Side-chain replacements in a nanobody against a bacterial M15 peptidase

The target was a bacterial peptidase of the M15 family, or possibly one domain of it, with this sequence: MATRISEHFLREEFACNHCGELPYDPPRQLLEILEDLRAEFDSPVIITSGYRCPIHNRNVGGVKHSRHLEGDAADVKVKGVDPHDVYVFLDQRVGSLGGVGKYNSFTHVDTRGARARW

The binder was a 119-residue nanobody, starting from this sequence: QVQLVESGGGLVQAGGSLRLSCAASGITLSGAQLGWYRQAPGKERELVAGISLVVGIAYYADSVKGRFTISRDNAKNTVYLQMNSLKPEDTAVYYCAARRGLRDRRKYWGQGTQVTVSS

Predicted starting complex, target first:
Amino acid sequence: MATRISEHFLREEFACNHCGELPYDPPRQLLEILEDLRAEFDSPVIITSGYRCPIHNRNVGGVKHSRHLEGDAADVKVKGVDPHDVYVFLDQRVGSLGGVGKYNSFTHVDTRGARARW
Amino acid sequence: QVQLVESGGGLVQAGGSLRLSCAASGITLSGAQLGWYRQAPGKERELVAGISLVVGIAYYADSVKGRFTISRDNAKNTVYLQMNSLKPEDTAVYYCAARRGLRDRRKYWGQGTQVTVSS
């Protein structure tokens, strides 16, 4: 069953792409960041990866301590917006609350509680 | 009373250019999220270009990247859409839209202006 957990996001969008599990809902803080991202560009935000089970994390080459394993991370795209521009907003919005990583086709964000950038 | 008024639409041959204007009153555009949208007959309204709210980044739908440019003139409280290399598939009613803040749910719309691109 699809379950709405914020204005624009369903719980199922954050489930592991391999096993379909989501042990816990994403943190409220992460959802607020994602809703602000949606509002910044007024364009759909696509969650390409949320929680990753240990099997999936290994299969996609994730690091041993990936925040995706903890369920407080999301890889995202914004329709019509370059990943670099998504990074610029998230870097400013997240500050010391968590990590932001730039990739060719998506942007990583998490609420690890400390600043991390790549 | 917030009012957005589009102008600059019309008929143009493929390969041509048009500049759309959206003059605002009752809202200061320098502090707003701005967008141009379009709706062709039988289709849903779609984002064409926007200026993001906080960081002020211009962004574009894939179908118009490299051809259209959004800009803002704060002194005139006006947003523009420069449309170059127009194609018949760009034919639509074009709407200007604005929203004041990240958490403001009200979105203001103009009346729309028709753009028709003939082959």
């Amino acid at each position: 069953m699809a379950t709405r957990i914020s204005e624009h996001f369903l719980r199922e969008e954050f489930a592991c792409n391999h096993c379909g599990e989501l042990p816990y809902d994403p943190p409220r803080q992460l959802l607020e960041i994602l809703e602000d991202l949606r509002a910044e560009f007024d364009s759909p935000v696509i969650i390409t990866s949320g929680y990753r089970c240990p099997i999936h994390n290994r299969n996609v080459g994730g690091v041993k301590h990936s925040r995706h394993l903890e369920g407080d991370a999301a890889d995202v795209k914004v329709k019509g917006v370059d990943p670099h521009d998504v990074y610029v907003f998230l870097d400013q919005r997240v500050g010391s609350l968590g990590g932001v990583g730039k990739y060719n086709s998506f942007t990583h964000v998490d609420t690890r509680g400390a600043r991390a950038r790549w | 009373q917030v009012q957005l008024v589009e102008s600059g639409g019309g008929l143009v041959q493929a390969g041509g250019s048009l500049r759309l204007s959206c003059a605002a009153s009752g809202i200061t555009l320098s502090g707003a999220q701005l967008g141009w949208y379009r709706q062709a007959p039988g289709k849903e309204r779609e984002l064409v270009a926007g200026i993001s709210l906080v960081v002020g980044i211009a962004y574009y739908a894939d179908s118009v990247k490299g051809r259209f440019t959004i800009s803002r003139d704060n002194a005139k409280n006006t947003v523009y859409l420069q449309m170059n290399s127009l194609k018949p598939e760009d034919t639509a009613v074009y709407y200007c839209a604005a929203r004041r803040g990240l958490r403001d749910r009200r979105k203001y719309w103009g009346q729309g202006t028709q753009v028709t691109v003939s082959s």

The site comprised the target's helical residues E32, E35, D36, A39, E40, F41, D85, V88, F89 and Q92 and its loop residues D42, S43, K79, G80 and V81. No binder was made or tested, and all structures and binding effects are predictions. Each design was compared with its parent, the best design up to that point. Replaced residues always belong to the nanobody, which is numbered sequentially rather than by an antibody scheme.

The first design was L53V/L102N. In CDR2, the L53 backbone had hydrogen-bonded to target E40, while L102 in CDR3 had rested against target D36, A39 and E40. Predicted affinity was reduced, and the parent was kept. V53 retained a backbone bond, but N102 made no lasting contact and nanobody R99 lost its hold on target A39. A small polar residue probably covered this helix less well than leucine.

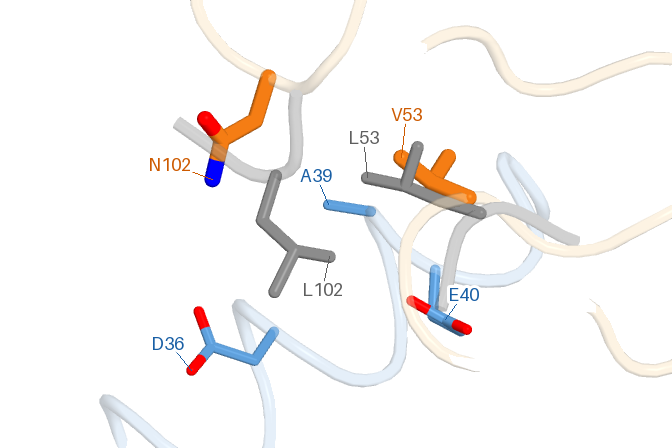
L53V/L102N near target D36, A39 and E40, with old side chains in gray, new ones in orange and target residues in blue. In every panel, a dashed line is a polar contact in that particular model; the discussion ignores those that don't recur across predictions.

Y59W/K107N changed a CDR2 tyrosine that touched target F41 and V81 and hydrogen-bonded to the F41 backbone, and a CDR3 lysine salt-bridged to target D42. The predicted effect on binding was strongly unfavorable, and the pair was dropped. No reliable binding arrangement emerged, so crowding by tryptophan and loss of the charge pair remained only possible explanations.

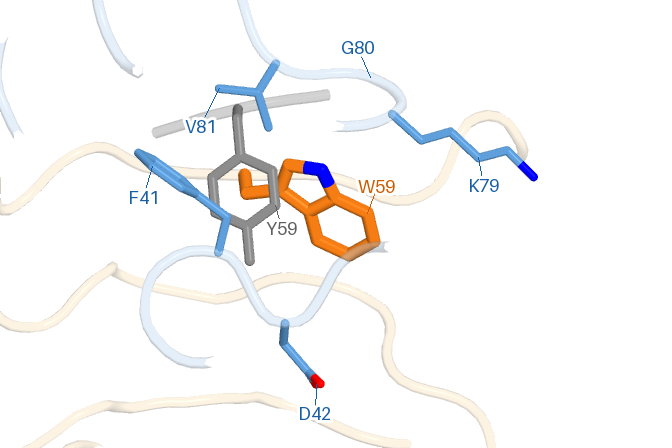
Y59W beside target F41, D42 and V81.

I57V/L102Y altered a CDR2 isoleucine lying against target F41, D85 and V88, along with the leucine over the helix. The modelled interaction suffered, and the parent stood. The variant could not be placed with confidence, leaving no contacts to explain the result.

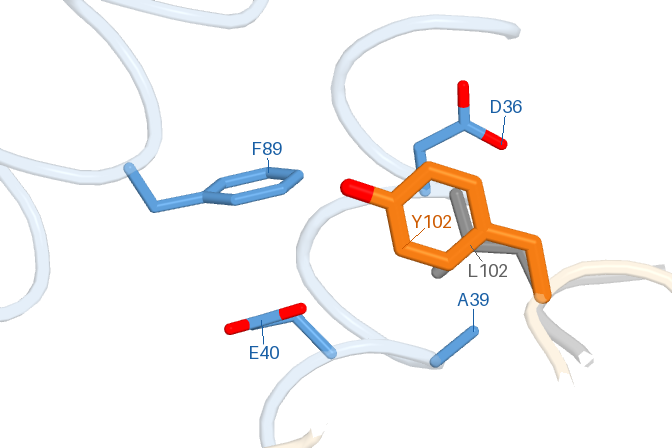
L102Y beside target D36, A39, E40 and F89.

I57V/R105K combined the same isoleucine replacement with one at a CDR3 arginine that only grazed target E7. The modelled interface was plausibly more stable, and this design became the parent. V57 touched only target D85, while K105 formed a salt bridge with E7. That charge pair may have helped, and the result cast suspicion on L102Y in the previous design.

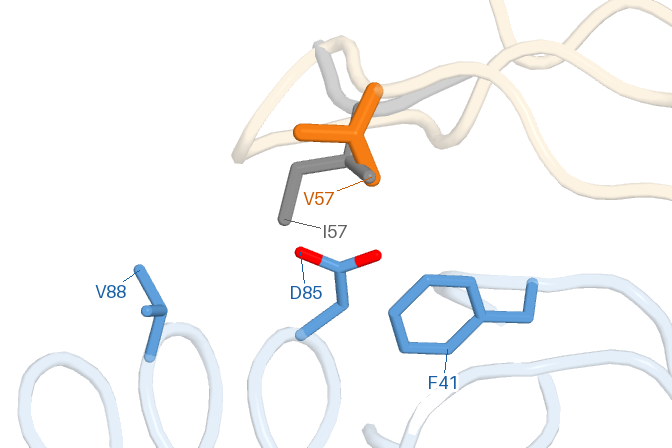
I57V beside target F41, D85 and V88.

In S52H/V57R, the CDR2 serine had hydrogen-bonded to target E40 and touched F41, and the valine had contacted target D85. Predicted affinity fell sharply, so neither replacement was kept. R57 gained a salt bridge with D85, and H52 bonded to the E40 backbone. However, nanobody L53 lost a backbone bond to E40, and framework Y37 lost its bond to target D42. The larger side chains may have displaced the binder.

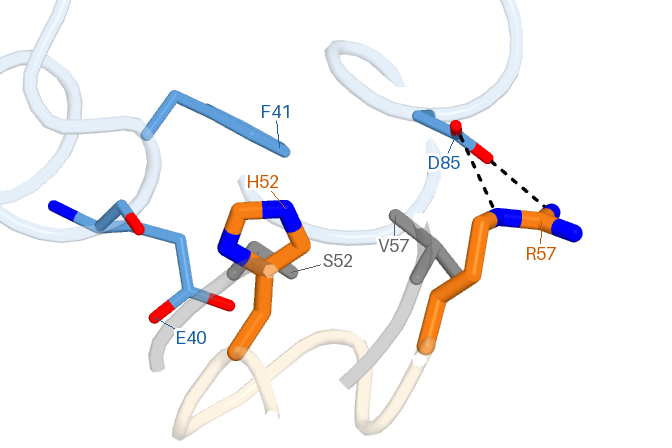
S52H/V57R beside target E40, F41 and D85.

L102Y/K105Y replaced the leucine over target D36, A39 and E40 and the lysine paired with target E7. The computed effect on binding was strongly unfavorable, and the parent remained. Y102 touched only D36, and Y105 had no persistent partner. Both reduced coverage of the helix and the missing salt bridge could have contributed.

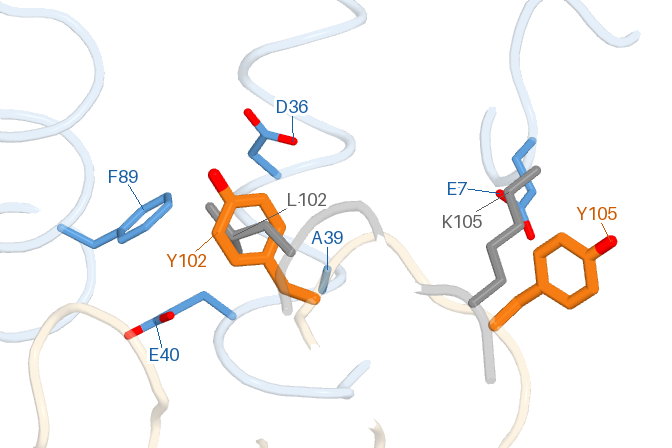
L102Y/K105Y with target E7, D36, A39 and E40.

S52A/V55W changed the serine bonded to target E40 and a CDR2 valine that touched target V88 and F89 and bound E40 through its backbone. The predicted interaction suffered greatly, and the design was set aside. Its position on the target was unresolved. Alanine lacks serine's hydroxyl, and tryptophan may have been too large for the valine's place.

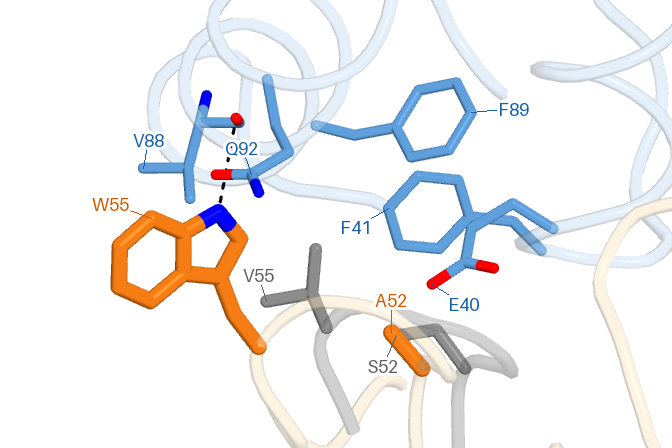
S52A/V55W near target E40, F41, V88 and F89.

Y59V/K107R replaced the tyrosine on target F41 and V81 and the lysine paired with target D42. The interface was predicted to be more stable, and both replacements were carried forward. V59 kept both nonpolar contacts without the hydrogen bond, and R107 kept the salt bridge. Nanobody Q33 gained bonds to the backbone of target A39 and E40, and framework L47 reached D42, although L53 lost one backbone bond. The smaller residue at 59 may have let the binder settle differently, but its effect was not isolated.

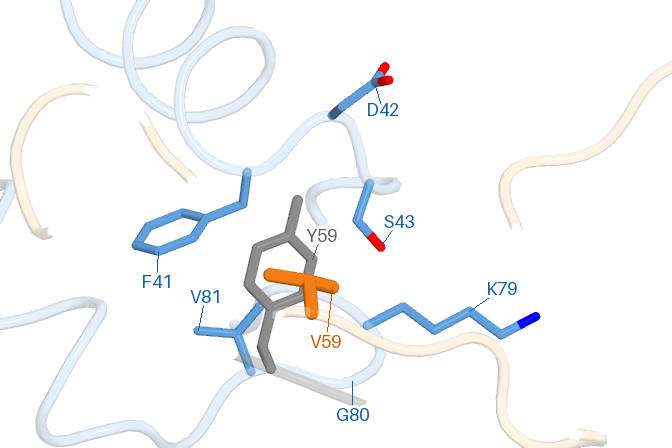
Y59V near target F41, D42 and V81.

V55I/L102F enlarged the valine on target V88 and F89 and the leucine that now lay against target A39, E40 and F89. Predicted affinity was reduced, and the parent was retained. I55 added contacts with target F41 and D85, but F102 touched only D36, and nanobody R99 lost its bond to the target A39 backbone. Like tyrosine, phenylalanine appeared to fit position 102 poorly.

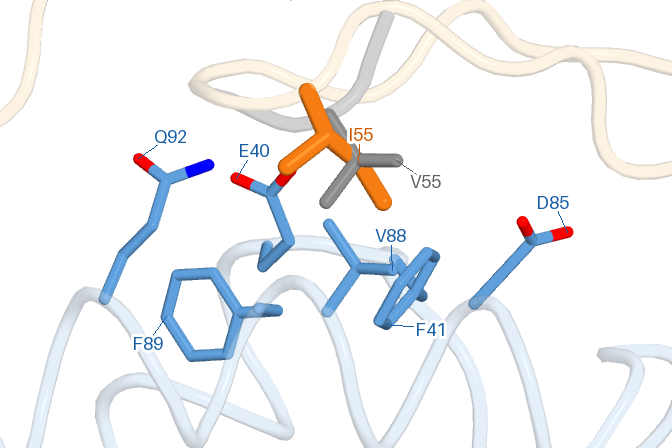
V55I among target F41, D85, V88 and F89.

V54Y/R100E changed a CDR2 valine touching target E40 and F89 and a CDR3 arginine with no regular partner. The predicted effect on binding was favorable, making this the new parent. Y54 kept the valine's contacts and backbone bond to E40, while E100 remained unengaged. New salt bridges joined nanobody D62 to target K79 and nanobody R103 to target E32, and R103 no longer sat near the like charge of target R93. These indirect changes may explain the gain, which could not be assigned to either replacement.

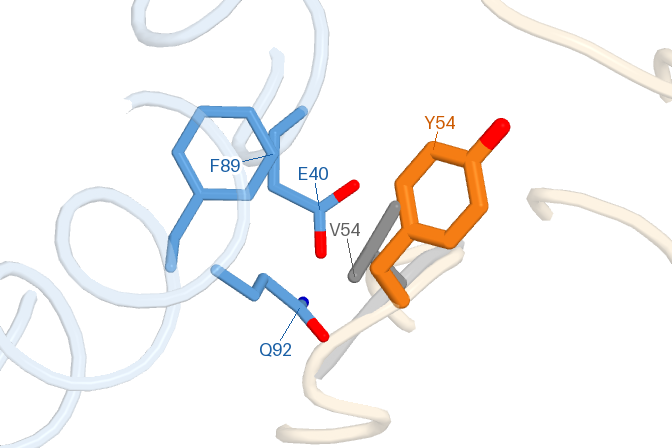
V54Y beside target E40, F89 and Q92.

L102H/R107D altered the leucine on target A39, E40 and F89 and the arginine paired with target D42. The modelled interaction suffered severely, and the pair was discarded. H102 preserved the leucine's contacts and added a hydrogen bond to E40, but D107 lost hold of the target, and nanobody R103 lost contact with target E35 and A39. Placing a negative charge near D42 was the likelier cause.

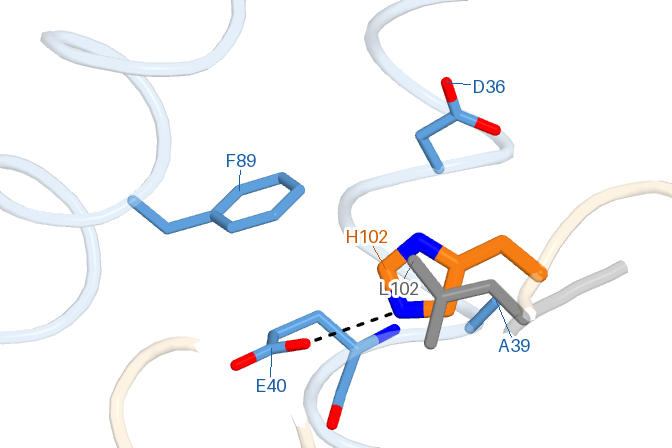
L102H beside target A39, E40 and F89.

L53Y/R103A replaced a leucine whose backbone bound target E40 and an arginine that salt-bridged target E32 and D36 while lying along E35 and A39. The modelled interface was plausibly far less stable, so the parent stayed. Y53 kept the backbone bond, whereas A103 no longer engaged the target. The loss probably came from leaving the acidic helix without its positive partner.

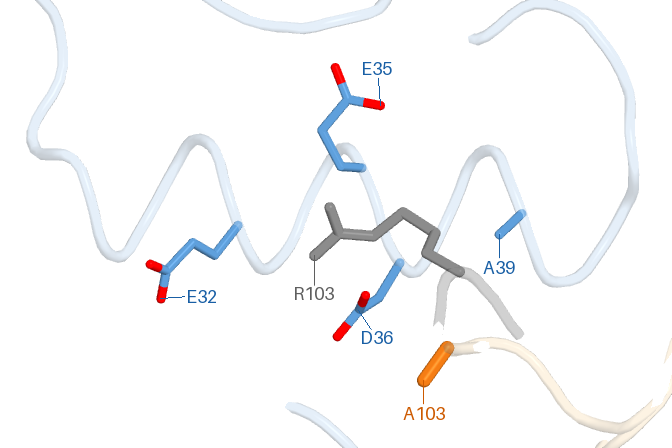
R103A opposite target E32, E35, D36 and A39.

V55Y/V57Y changed two valines that both touched target F41 and D85, with V55 also reaching V88 and F89. Predicted affinity was greatly reduced, and neither replacement was adopted. No dependable complex was obtained, though two aromatic rings may simply have exceeded the available space.

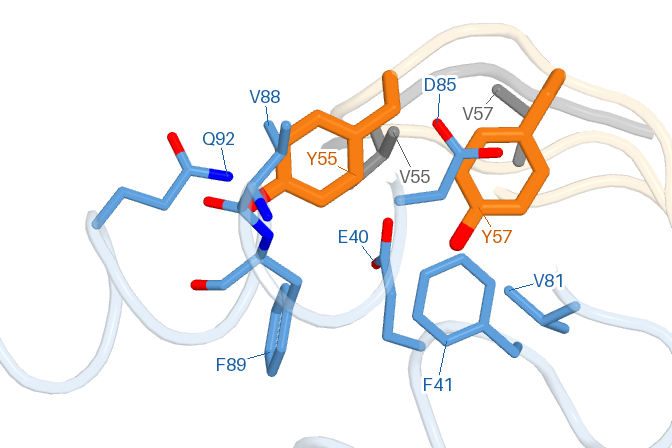
V55Y/V57Y laid onto the parent's pose near target F41, D85, V88 and F89.

V55H/R107Y replaced the valine in that same patch and the arginine bound to target D42. The computed effect on binding was strongly unfavorable, leaving the parent in place. The binder's placement was again uncertain. A polar ring in a largely nonpolar patch and a lost positive charge were both plausible causes.

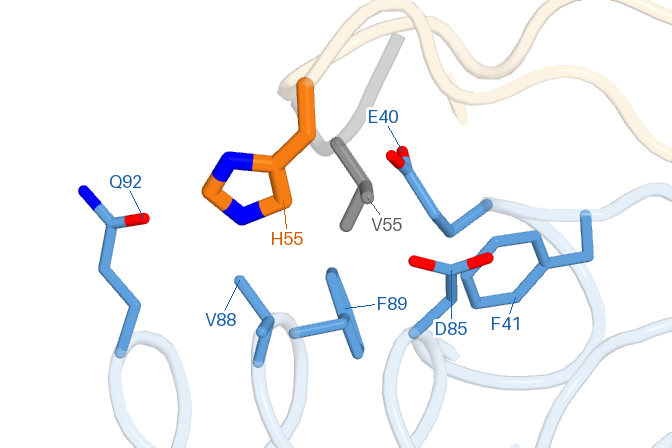
V55H near target F41, D85, V88 and F89.

L53I/R107T changed the leucine whose backbone bound target E40 and the arginine paired with target D42. The predicted interaction suffered, and the design was not kept. I53 maintained the backbone bond, but T107 made no stable contact, suggesting that a short neutral residue could not substitute for the salt bridge.

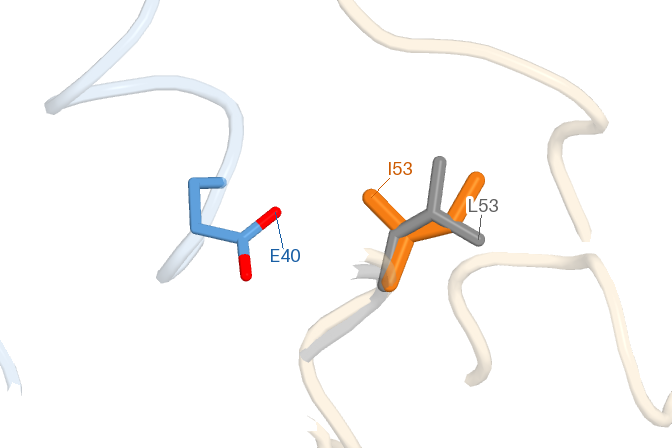
L53I beside target E40.

S52N/L102E replaced the serine bonded to target E40 and the leucine on target A39, E40 and F89. The interface was expected to be much less stable, and the parent was unchanged. No trustworthy pose was found. Glutamate could have been repelled by target D36 and E40, and asparagine may have fitted the serine's place poorly.

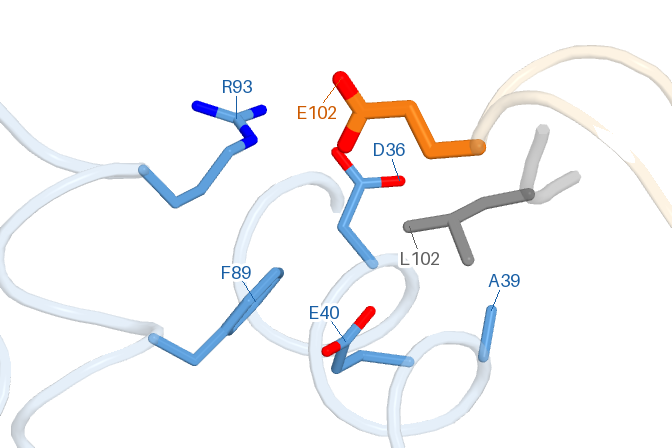
L102E laid onto the parent's pose near target D36, A39, E40 and F89.

L53I/R103M paired the isoleucine replacement next to target E40 with a change to the arginine bridging target E32 and D36. Predicted affinity dropped steeply, and the parent was kept. I53 again held its backbone bond, but M103 found no lasting partner. The framework contacts of L47 with target D42 and D62 with target K79 also disappeared. A long side chain without charge appeared insufficient at 103.

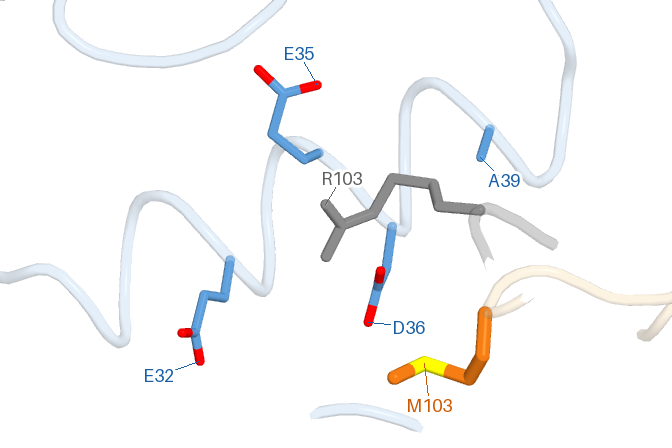
R103M opposite target E32, E35, D36 and A39.

Y54I/R103K changed the tyrosine on target E40 and F89 and the same arginine on the acidic helix. The predicted effect on binding was unfavorable, and the pair was not adopted. I54 preserved the tyrosine's contacts, while K103 bridged only target D36 and sat near target R93. Lysine seemed a partial substitute, perhaps because arginine's broader charged group could span two carboxylates.

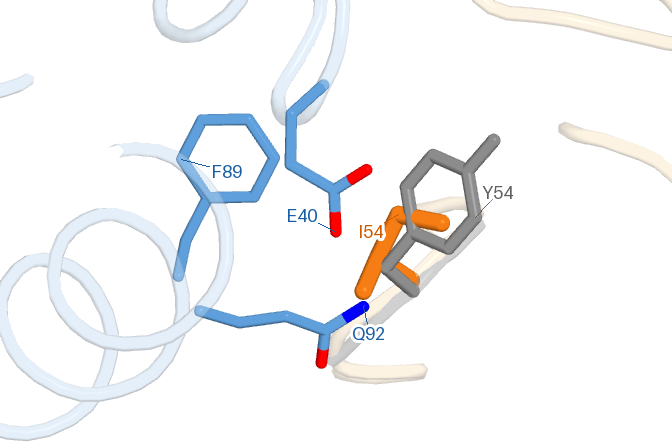
Y54I beside target E40 and F89.

The best design carried V54Y/I57V/Y59V/R100E/R105K/K107R and was predicted to bind far better than the starting nanobody. Its sequence was: QVQLVESGGGLVQAGGSLRLSCAASGITLSGAQLGWYRQAPGKERELVAGISLYVGVAVYADSVKGRFTISRDNAKNTVYLQMNSLKPEDTAVYYCAAREGLRDKRRYWGQGTQVTVSS

Its modelled interface was a confident one, although the earlier salt bridge between nanobody K105 and target E7 was not among its contacts.

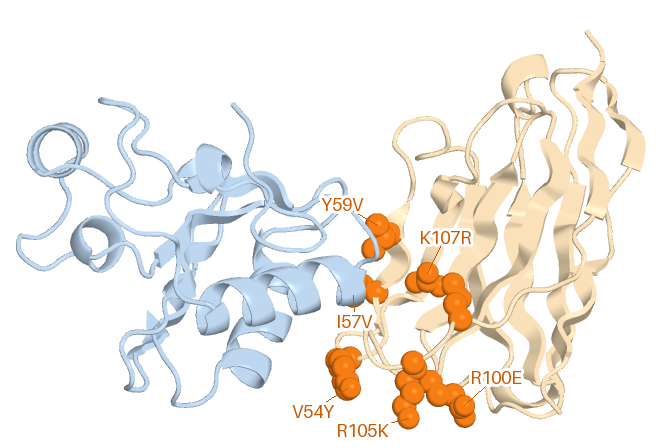
The final complex, with the target in pale blue, the binder in pale orange and side chains that differ from the start as orange spheres.

Overall, the predictions favored a binder with positive charges facing the target's acidic residues: arginine at 103 for E32 and D36, and arginine or lysine at 107 for D42. They favored serine at 52 and the backbone of 53 to 55 for holding target E40, with tyrosine accommodated at 54. Compact nonpolar residues at 55, 57 and 59 suited the patch formed by target F41, V81, V88 and F89, and leucine at 102 suited A39, E40 and F89. Supporting contacts came from nanobody Q33 and R99 to the target backbone, Y37 and L47 to target D42, and D62 to target K79. Because replacements came in pairs, these preferences are inferences. The predictions argued against removing or reversing the charge at 103 or 107, against rings at 55 or 57, and against aromatic or polar replacements at 102.